User: A binder for this bacterial Ubiquitin Mut7-C domain-containing protein has to cover exposed aromatic and aliphatic side chains while accommodating the histidines, basic residues and backbone groups among them. How does a 94-residue minibinder meet both demands?

Target: MKISFKLYATLTDYLPAEARSGNRVELDIAPSATIADVIAPYGLPMKLVHLVLVNGHYVAPEDRAARTFQEGDVLAIWPPIAGG

Starting binder: MIITFRELFEAVKKIAPKAIVKAMIAVSEEDGEIEGLIDVFYPETGNKYSIVVSLDKNLTVESLAMFDLISGDLLISKPSMEDFSLDDIKRYLR

A model of the two together, with the target as the first chain:
């Protein structure tokens, strides 16, 4: 199954170097993979996983361990906004 | 309506004076996308909202979505700003 995985702002540091300028990676995942399964290999600290969107729709933290995908879904993650 | 990201941020702060309002812009130079996030947090109630926007090269808002981060609800979906009003946001911020 193919999905797009996007990371915003400083989270792009966790992407492979070749993907960082474009902020996204195309992934081939198992049909049963959850949001939690997809993000785990990238080593994102949990405190930096703030806004999680699938196709522009918010997924609350308690749903992320169970939420799976459909072909062509876009997973996007924003970090917390630093106070300056 | 025509509104810049800065004007939207200032309007949200004015609508929600008891909230902590923070904003960021993320730019991808490879695909030219400019997107913005405004977070609104009410410490007294614990209510949380996010406003996600797409921006043009002048940082004018092209599209807007607003979420209630507690319920998970999509509160506002504007794929264009033609019929957007700040009253749309004002109805939900509390």
């Amino acid at each position: 199954m193919k999905i797009s995985f996007k990371l915003y702002a400083t989270l792009t540091d966790y992407l492979p170097a070749e993907a960082r300028s474009g902020n996204r990676v195309e992934l081939d995942i198992a049909p049963s993979a959850t949001i939690a399964d997809v993000i785990a290999p990238y080593g994102l600290p949990m405190k930096l996983v703030h806004l999680v969107l699938v196709n522009g729709h918010y997924v609350a933290p308690e749903d992320r361990a169970a939420r799976t995908f459909q072909e062509g879904d876009v997973l996007a993650i924003w970090p917390p906004i630093a106070g300056g | 309506m025509i509104i810049t990201f800065r004007e939207l941020f200032e309007a949200v702060k004015k609508i929600a004076p008891k909230a902590i309002v923070k904003a960021m812009i993320a730019v991808s130079e490879e695909d030219g996308e400019i997107e913005g996030l405004i977070d609104v947090f009410y410490p007294e109630t614990g209510n949380k909202y996010s406003i996600v926007v797409s921006l043009d090269k002048n940082l004018t808002v092209e599209s807007l979505a607003m979420f209630d981060l507690i319920s998970g609800d999509l509160l506002i979906s504007k794929p264009s700003m033609e019929d957007f009003s700040l009253d749309d946001i004002k109805r939900y911020l509390r």

Model: We can compare each variant with the parent sequence, meaning the best design up to that round. All structures and outcomes here come from computation, and none has been checked by experiment.

User: The first round changes binder Ile2 to Thr, at a loop position with no lasting target contact. Does this impair binding?

Model: No; predicted binding is left intact, and the parent sequence stays. Thr2 also makes no lasting contact, which probably explains the indifference.

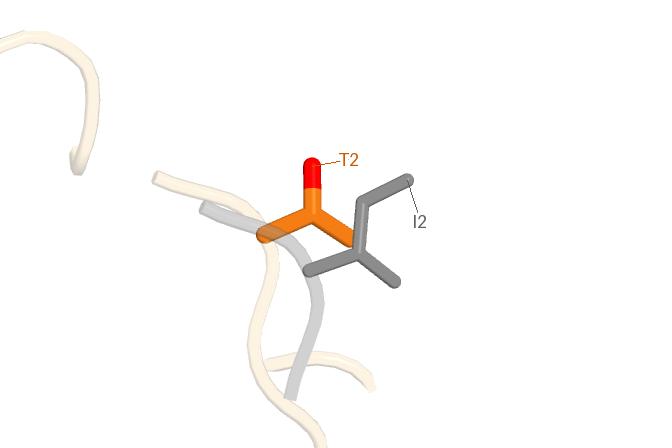
Binder Ile2 to Thr, with the old side chain gray and the new one orange; target residues, blue in close-ups, are too distant to appear here. Only one of the repeated predictions is pictured each time, with dashes for its possible hydrogen bonds; the text counts only contacts that most of the models share.

User: Binder Ser28 grazes target Gly22 and Asn23, and binder Val52 grazes target Leu51 and Trp78. Is a variant with Ser28 to Ala and Val52 to Thr a weaker or stronger partner?

Model: Apparently neither, as modelled, so both changes are set aside. Ala28 brushes target Asn23, and Thr52, similar in shape to valine, keeps the same faint contacts. Neither position seems to contribute much in this parent sequence.

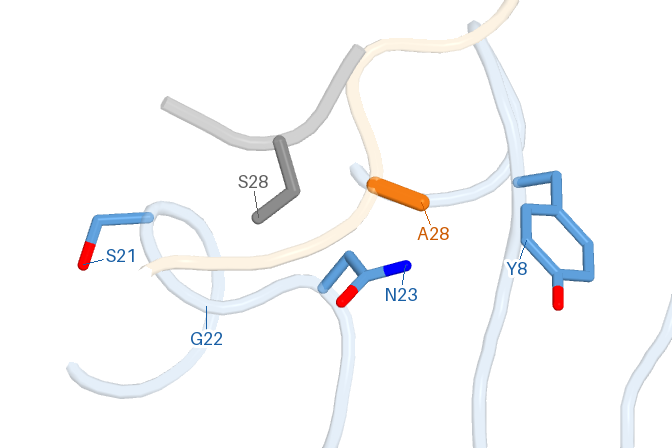
Binder Ser28 to Ala, with target Tyr8, Ser21, Gly22 and Asn23.

User: Binder Leu74, on strand 5, only just reaches target His57. Is Leu74 to Asn predicted to strengthen or weaken binding?

Model: Predicted to strengthen it greatly, and Asn74 joins the parent sequence. It rests against target His57 and hydrogen-bonds to both that residue and the backbone of target Tyr58. The amide likely satisfies polar groups that leucine cannot.

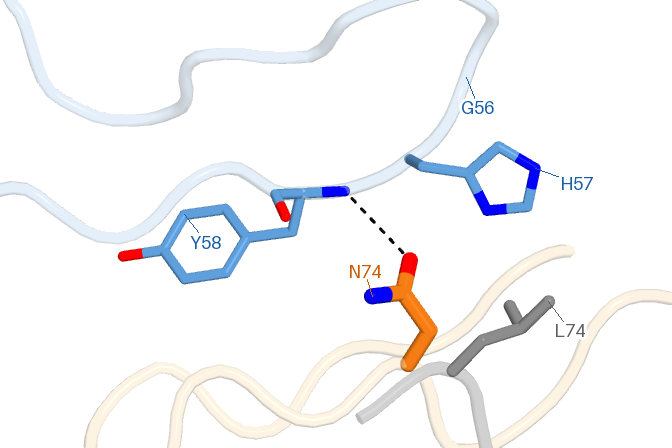
Binder Leu74 to Asn, with target Gly56, His57 and Tyr58.

User: Binder Ala26, on strand 1, touches target Trp78. Binder Glu35, on strand 2, lies against target Tyr8 and Trp78, hydrogen-bonds to that tyrosine and forms a salt bridge with target Lys6. Would Ala26 to Asn with Glu35 to Asp hurt the binder's grip?

Model: No, the pair is expected to improve it, and both are carried forward. Asn26 contacts both rings and hydrogen-bonds to the backbone of target Ala9. The shorter Asp35 stays against the rings but gives up the salt bridge and hydrogen bond, while binder Glu29 gains contact with target Ser21. The gains may outweigh the losses, but neither change can be credited alone.

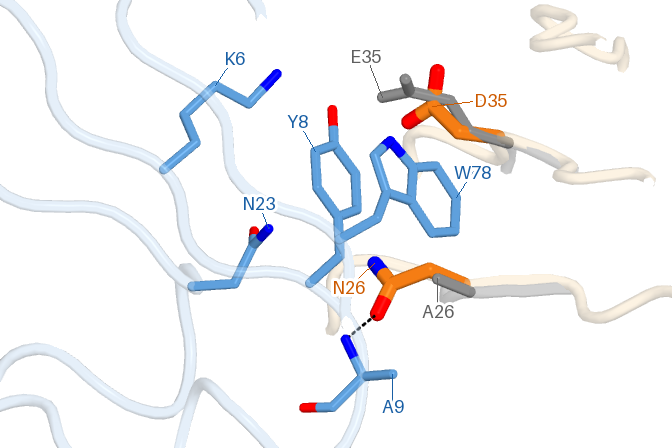
Binder Ala26 to Asn and Glu35 to Asp, with target Lys6, Tyr8, Ala9 and Trp78.

User: Binder Glu33, on strand 2, forms a salt bridge with target Lys6. How should Glu33 to Arg rank against the parent sequence?

Model: Below it in predicted binding, so Glu33 stays. Arg33 puts a positive charge near target Lys6, probably turning attraction into repulsion. Binder Glu29 and Glu30 also lose backbone hydrogen bonds to target Ser21.

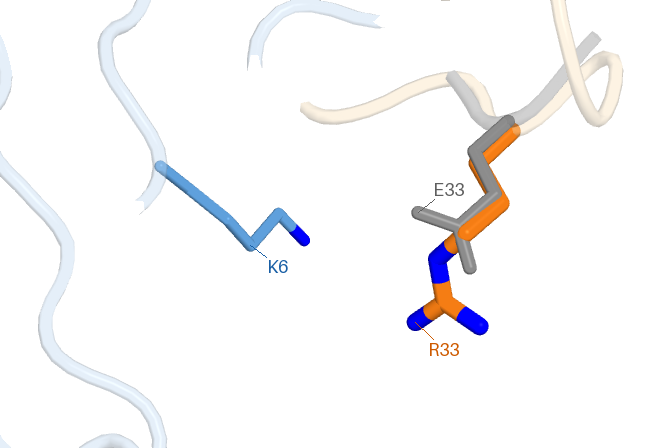
Binder Glu33 to Arg, with target Lys6.

User: Binder Glu30, in a loop, touches target Gly22 and shares a backbone-to-backbone hydrogen bond with target Ser21. Does Glu30 to Asn impair binding?

Model: No; computed binding is about the same, and Glu30 is retained. Asn30 keeps those interactions and adds packing and another hydrogen bond with target Ser21. The extra contacts bring no evident benefit, perhaps because the backbone pairing matters more.

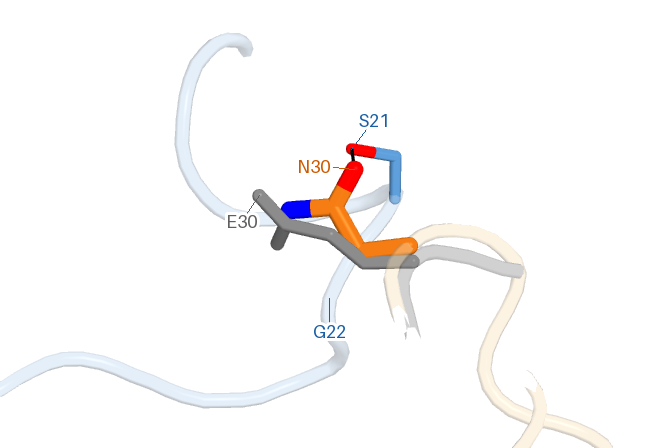
Binder Glu30 to Asn, with target Ser21 and Gly22.

User: Binder Ser50, on strand 3, sits against target Leu51. Is the Ser50 to His variant a weaker or stronger partner?

Model: Much weaker, the prediction suggests, so Ser50 stays. The variant cannot be placed reliably on the target, leaving its contacts unknown. A ring may simply be too large for the space serine occupies.

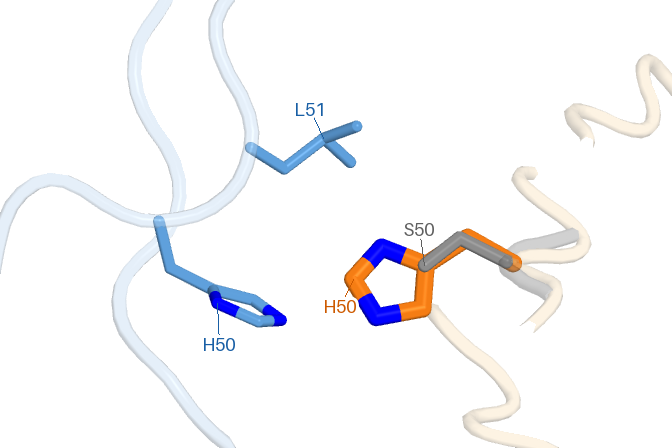
Binder Ser50 to His, with target His50 and Leu51.

User: Binder Met24, on strand 1, lies against target Trp78 and Ile81. Is Met24 to Gln predicted to strengthen or weaken binding?

Model: Predicted to weaken it sharply, and Met24 is kept. Gln24 touches the same residues and even hydrogen-bonds to the backbone of target Pro79. That bond probably fails to repay the cost of stripping water from an amide in a nonpolar patch.

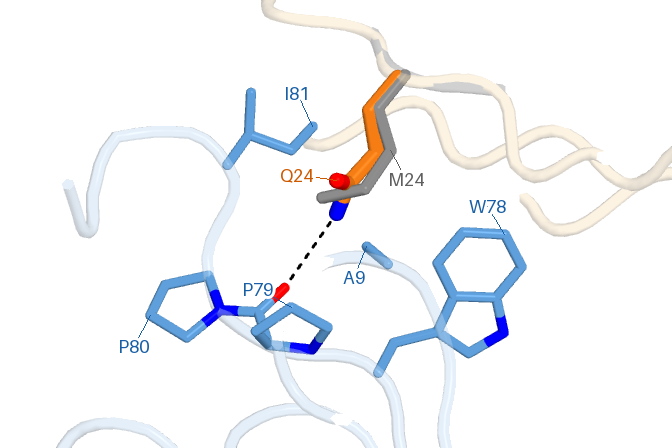
Binder Met24 to Gln, with target Trp78, Pro79 and Ile81.

User: Binder Val52, on strand 3, now skims target Leu51, Leu53 and Trp78. Would Val52 to Met hurt the grip?

Model: Yes, it is expected to weaken binding, so Val52 remains. Met52 settles against target Leu53, and binder Lys22 gains a hydrogen bond to the backbone of target Gly83, so the contacts do not explain the loss. Since threonine is tolerated in the earlier pair, this strand position may prefer a compact, beta-branched residue.

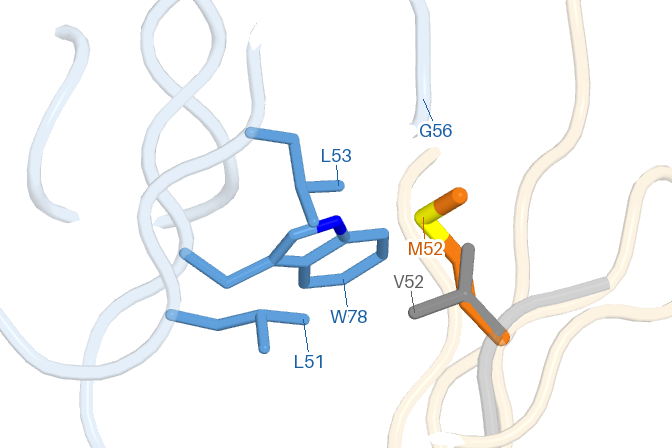
Binder Val52 to Met, with target Leu51, Leu53 and Trp78.

User: Back at binder Met24, against target Trp78 and Ile81, how should Met24 to Tyr rank against the parent sequence?

Model: Far below it in modelled binding, and the change is dropped. Tyr24 touches target Ala9 and Ile81 but loses Trp78. Together with the glutamine result, this suggests a need for a side chain that is both nonpolar and flexible.

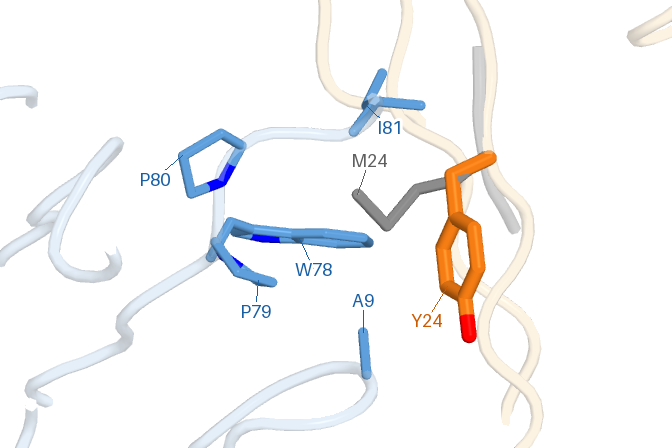
Binder Met24 to Tyr, with target Ala9, Trp78 and Ile81.

User: Binder Lys22, on strand 1, leans on target Ile81. Does Lys22 to Leu impair binding?

Model: Yes, predicted binding is impaired, so Lys22 stays. Leu22 still meets target Ile81, while binder Phe67 loses contact with target Leu51. The local contacts offer no clear cause, though lysine may suit this spot by packing with its stem and leaving its charge in water.

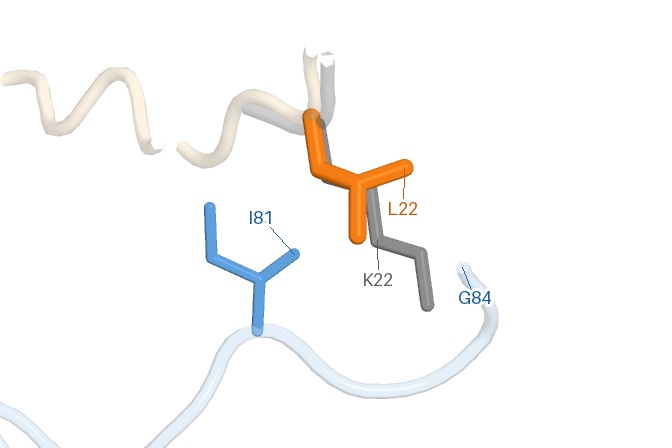
Binder Lys22 to Leu, with target Ile81 and Gly84.

User: Binder Asp39, on strand 2, contacts target His50 and Ile81 and hydrogen-bonds to the histidine. Is the Asp39 to Ser variant a weaker or stronger partner?

Model: Far weaker, as computed, and Asp39 is retained. Ser39 loses target His50 and only brushes Ile81. Serine is probably too short to replace the carboxylate as the histidine's partner.

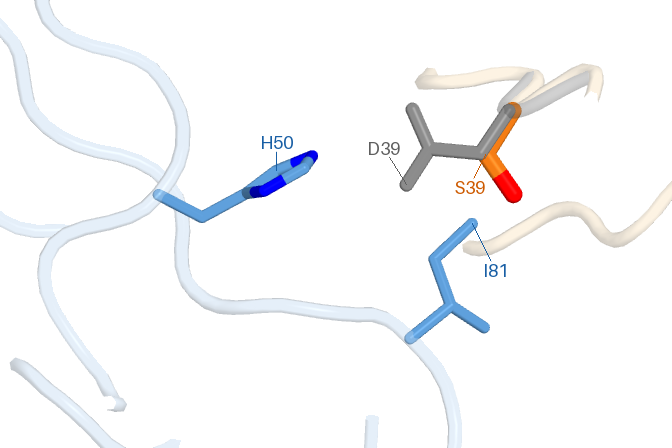
Binder Asp39 to Ser, with target His50 and Ile81.

User: Binder Asn74 rests on target His57 and hydrogen-bonds to the backbone of target Tyr58. Is Asn74 to Ile predicted to strengthen or weaken binding?

Model: Predicted to weaken it greatly, so Asn74 stays. Ile74 still touches target His57, but its side chain cannot make the hydrogen bond, and binder Phe67 loses target Leu51. As with leucine, the missing polar group is the likely problem.

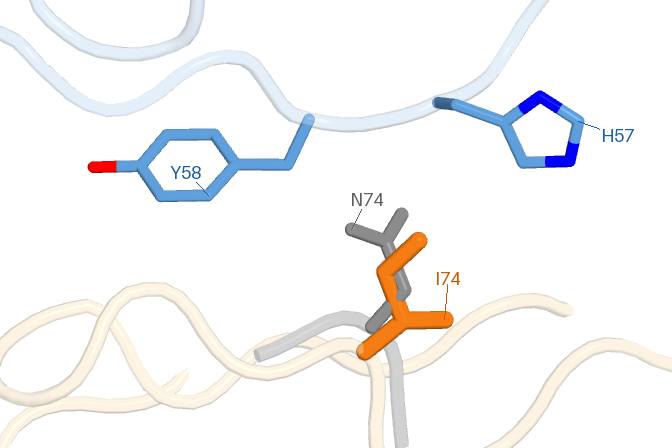
Binder Asn74 to Ile, with target His57 and Tyr58.

User: Starting from those same contacts with target His57 and Tyr58, would binder Asn74 to Asp hurt the grip?

Model: No, predicted binding holds steady, and the parent sequence keeps Asn74. Asp74 lies against target His57 and hydrogen-bonds to it and to the Tyr58 backbone, suggesting that a short hydrogen-bond acceptor is what counts. Binder Phe67 loses target Leu51 here too, so that loss alone is unlikely to explain the earlier setbacks.

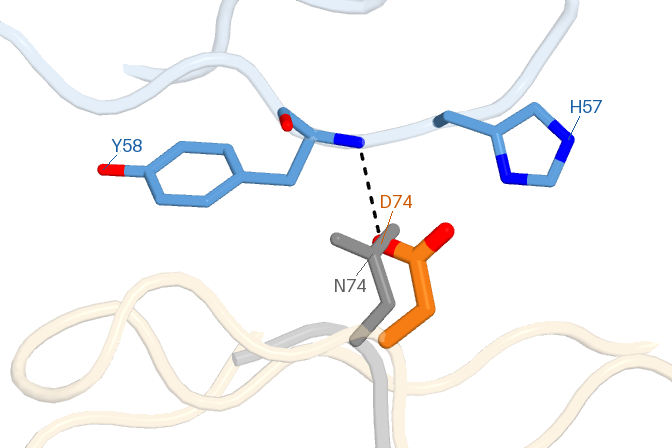
Binder Asn74 to Asp, with target His57 and Tyr58.

User: Returning to binder Ser50, beside target Leu51, how should Ser50 to Lys rank against the parent sequence?

Model: Far below it in predicted binding, so serine remains. As with histidine, no dependable bound arrangement emerges. Two quite different larger residues faring this badly points toward a shortage of room.

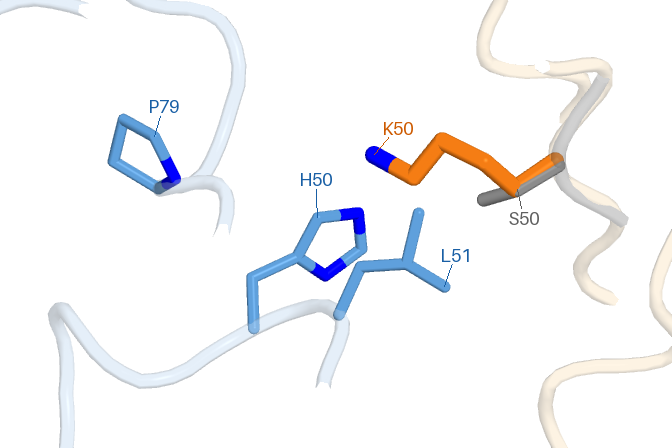
Binder Ser50 to Lys, laid onto the parent sequence's pose, with target His50, Leu51 and Pro79.

User: Binder Asp31 lies in a loop and has no persistent target contact. Does Asp31 to Tyr impair binding?

Model: No, it improves predicted binding, and Tyr31 enters the parent sequence. It lies against target Gly22 and Arg24, probably extending the interface with its broad ring. Binder Glu30 also gains a hydrogen bond to target Ser21, while binder Phe67 loses target Leu51.

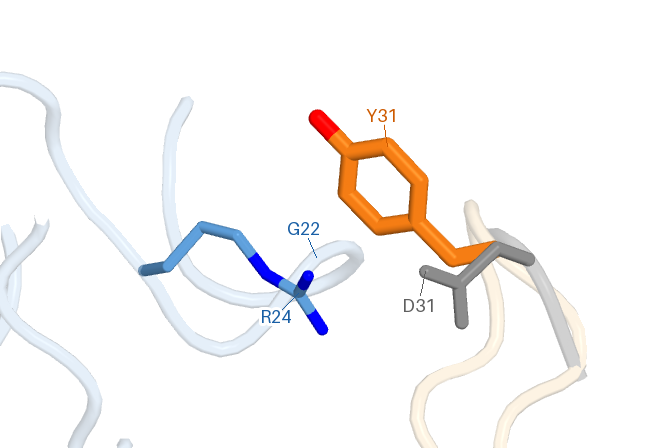
Binder Asp31 to Tyr, with target Gly22 and Arg24.

User: Binder Ser28 now hydrogen-bonds to target Asn23, Arg24 and the Gly22 backbone, while binder Asp39 still engages target His50 and Ile81. Is a variant with Ser28 to Ala and Asp39 to Pro a weaker or stronger partner?

Model: Much weaker, by prediction, and neither change is kept. Both positions lose their hydrogen bonds, leaving Ala28 against target Gly22 and Pro39 against target Ile81. Binder Met24 gains target Pro79, but binder Leu37 loses target Ile81 and binder Glu30 loses its backbone bond to target Ser21. Proline may also distort the strand. The blame cannot be divided, since Ser28 has more to lose here than when alanine is first tried.

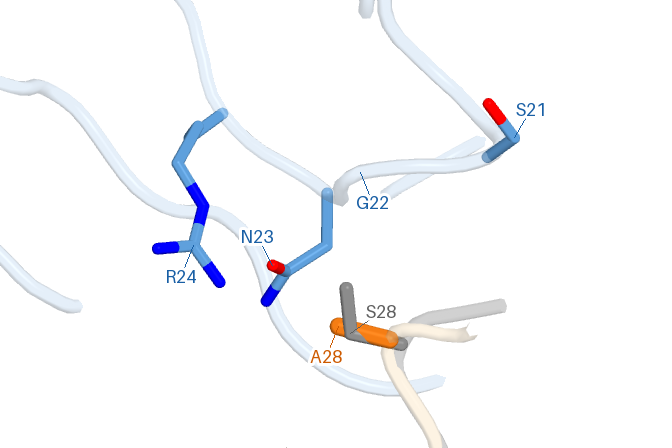
Binder Ser28 to Ala, with target Ser21, Gly22, Asn23 and Arg24.

User: Binder Asp35 sits against target Tyr8 and Trp78. Is Asp35 to Phe predicted to strengthen or weaken binding?

Model: Predicted to weaken it, so Asp35 stays. Phe35 touches the same rings, and the contacts leave the loss unexplained. Aromatic neighbors evidently do not guarantee that another ring will help.

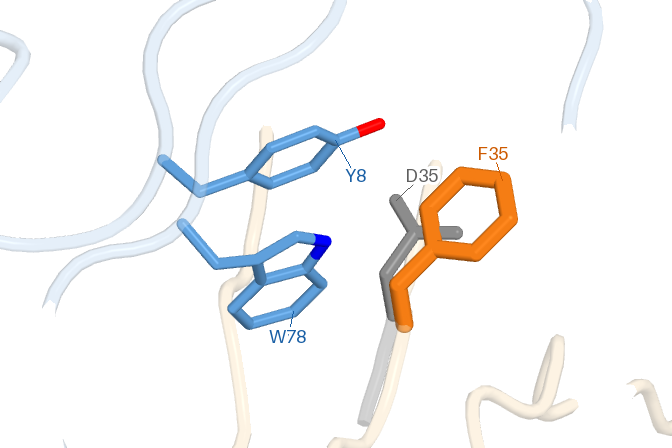
Binder Asp35 to Phe, with target Tyr8 and Trp78.

User: Which design ranks highest overall?

Model: The one carrying Ala26 to Asn, Asp31 to Tyr, Glu35 to Asp and Leu74 to Asn, whose predicted binding is far better than the starting binder's and whose interface is modelled with confidence.

Its sequence: MIITFRELFEAVKKIAPKAIVKAMINVSEEYGEIDGLIDVFYPETGNKYSIVVSLDKNLTVESLAMFDLISGDNLISKPSMEDFSLDDIKRYLR

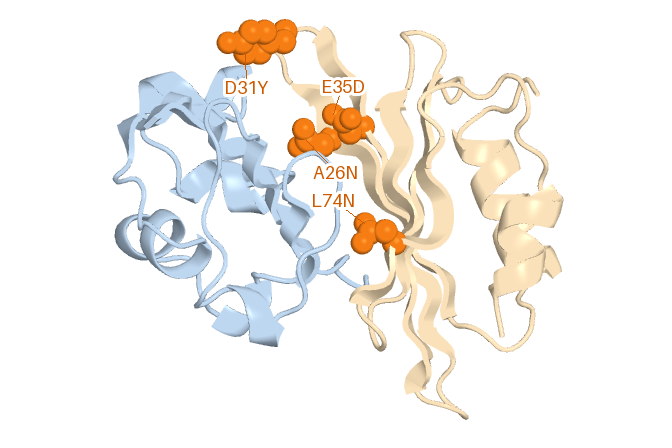
The whole final complex, with the target pale blue, the binder pale orange and side chains that differ from the start as orange spheres.

User: What does this target want from a binder?

Model: The predictions favor nonpolar packing surrounded by well-placed polar groups. Flexible binder Met24, flanked by Lys22 and Leu37, covers the patch formed by target Trp78 and Ile81. Binder Phe67 and Leu69 cover the area around target Tyr58, although they, like Leu37, are never varied.

The clearest polar preferences are for short acceptors: binder Asp39 for target His50, and Asn or Asp at binder position 74 for target His57 and the Tyr58 backbone. Binder Asn26 and Asp35 are favored as a pair beside target Tyr8. Along target Ser21 to Arg24, binder Tyr31 supplies packing and binder Ser28 and Glu30 supply hydrogen bonds. Binder position 33 suits an acid, which pairs with target Lys6 earlier and with target Arg24 in the final design.

On the binder, the predictions argue against bulk at position 50, methionine at 52, glutamine or tyrosine at 24 and a positive charge at 33. They also disfavor giving up the hydrogen bond at 39, or trading the polar residues at 22, 35 and 74 for purely hydrophobic ones.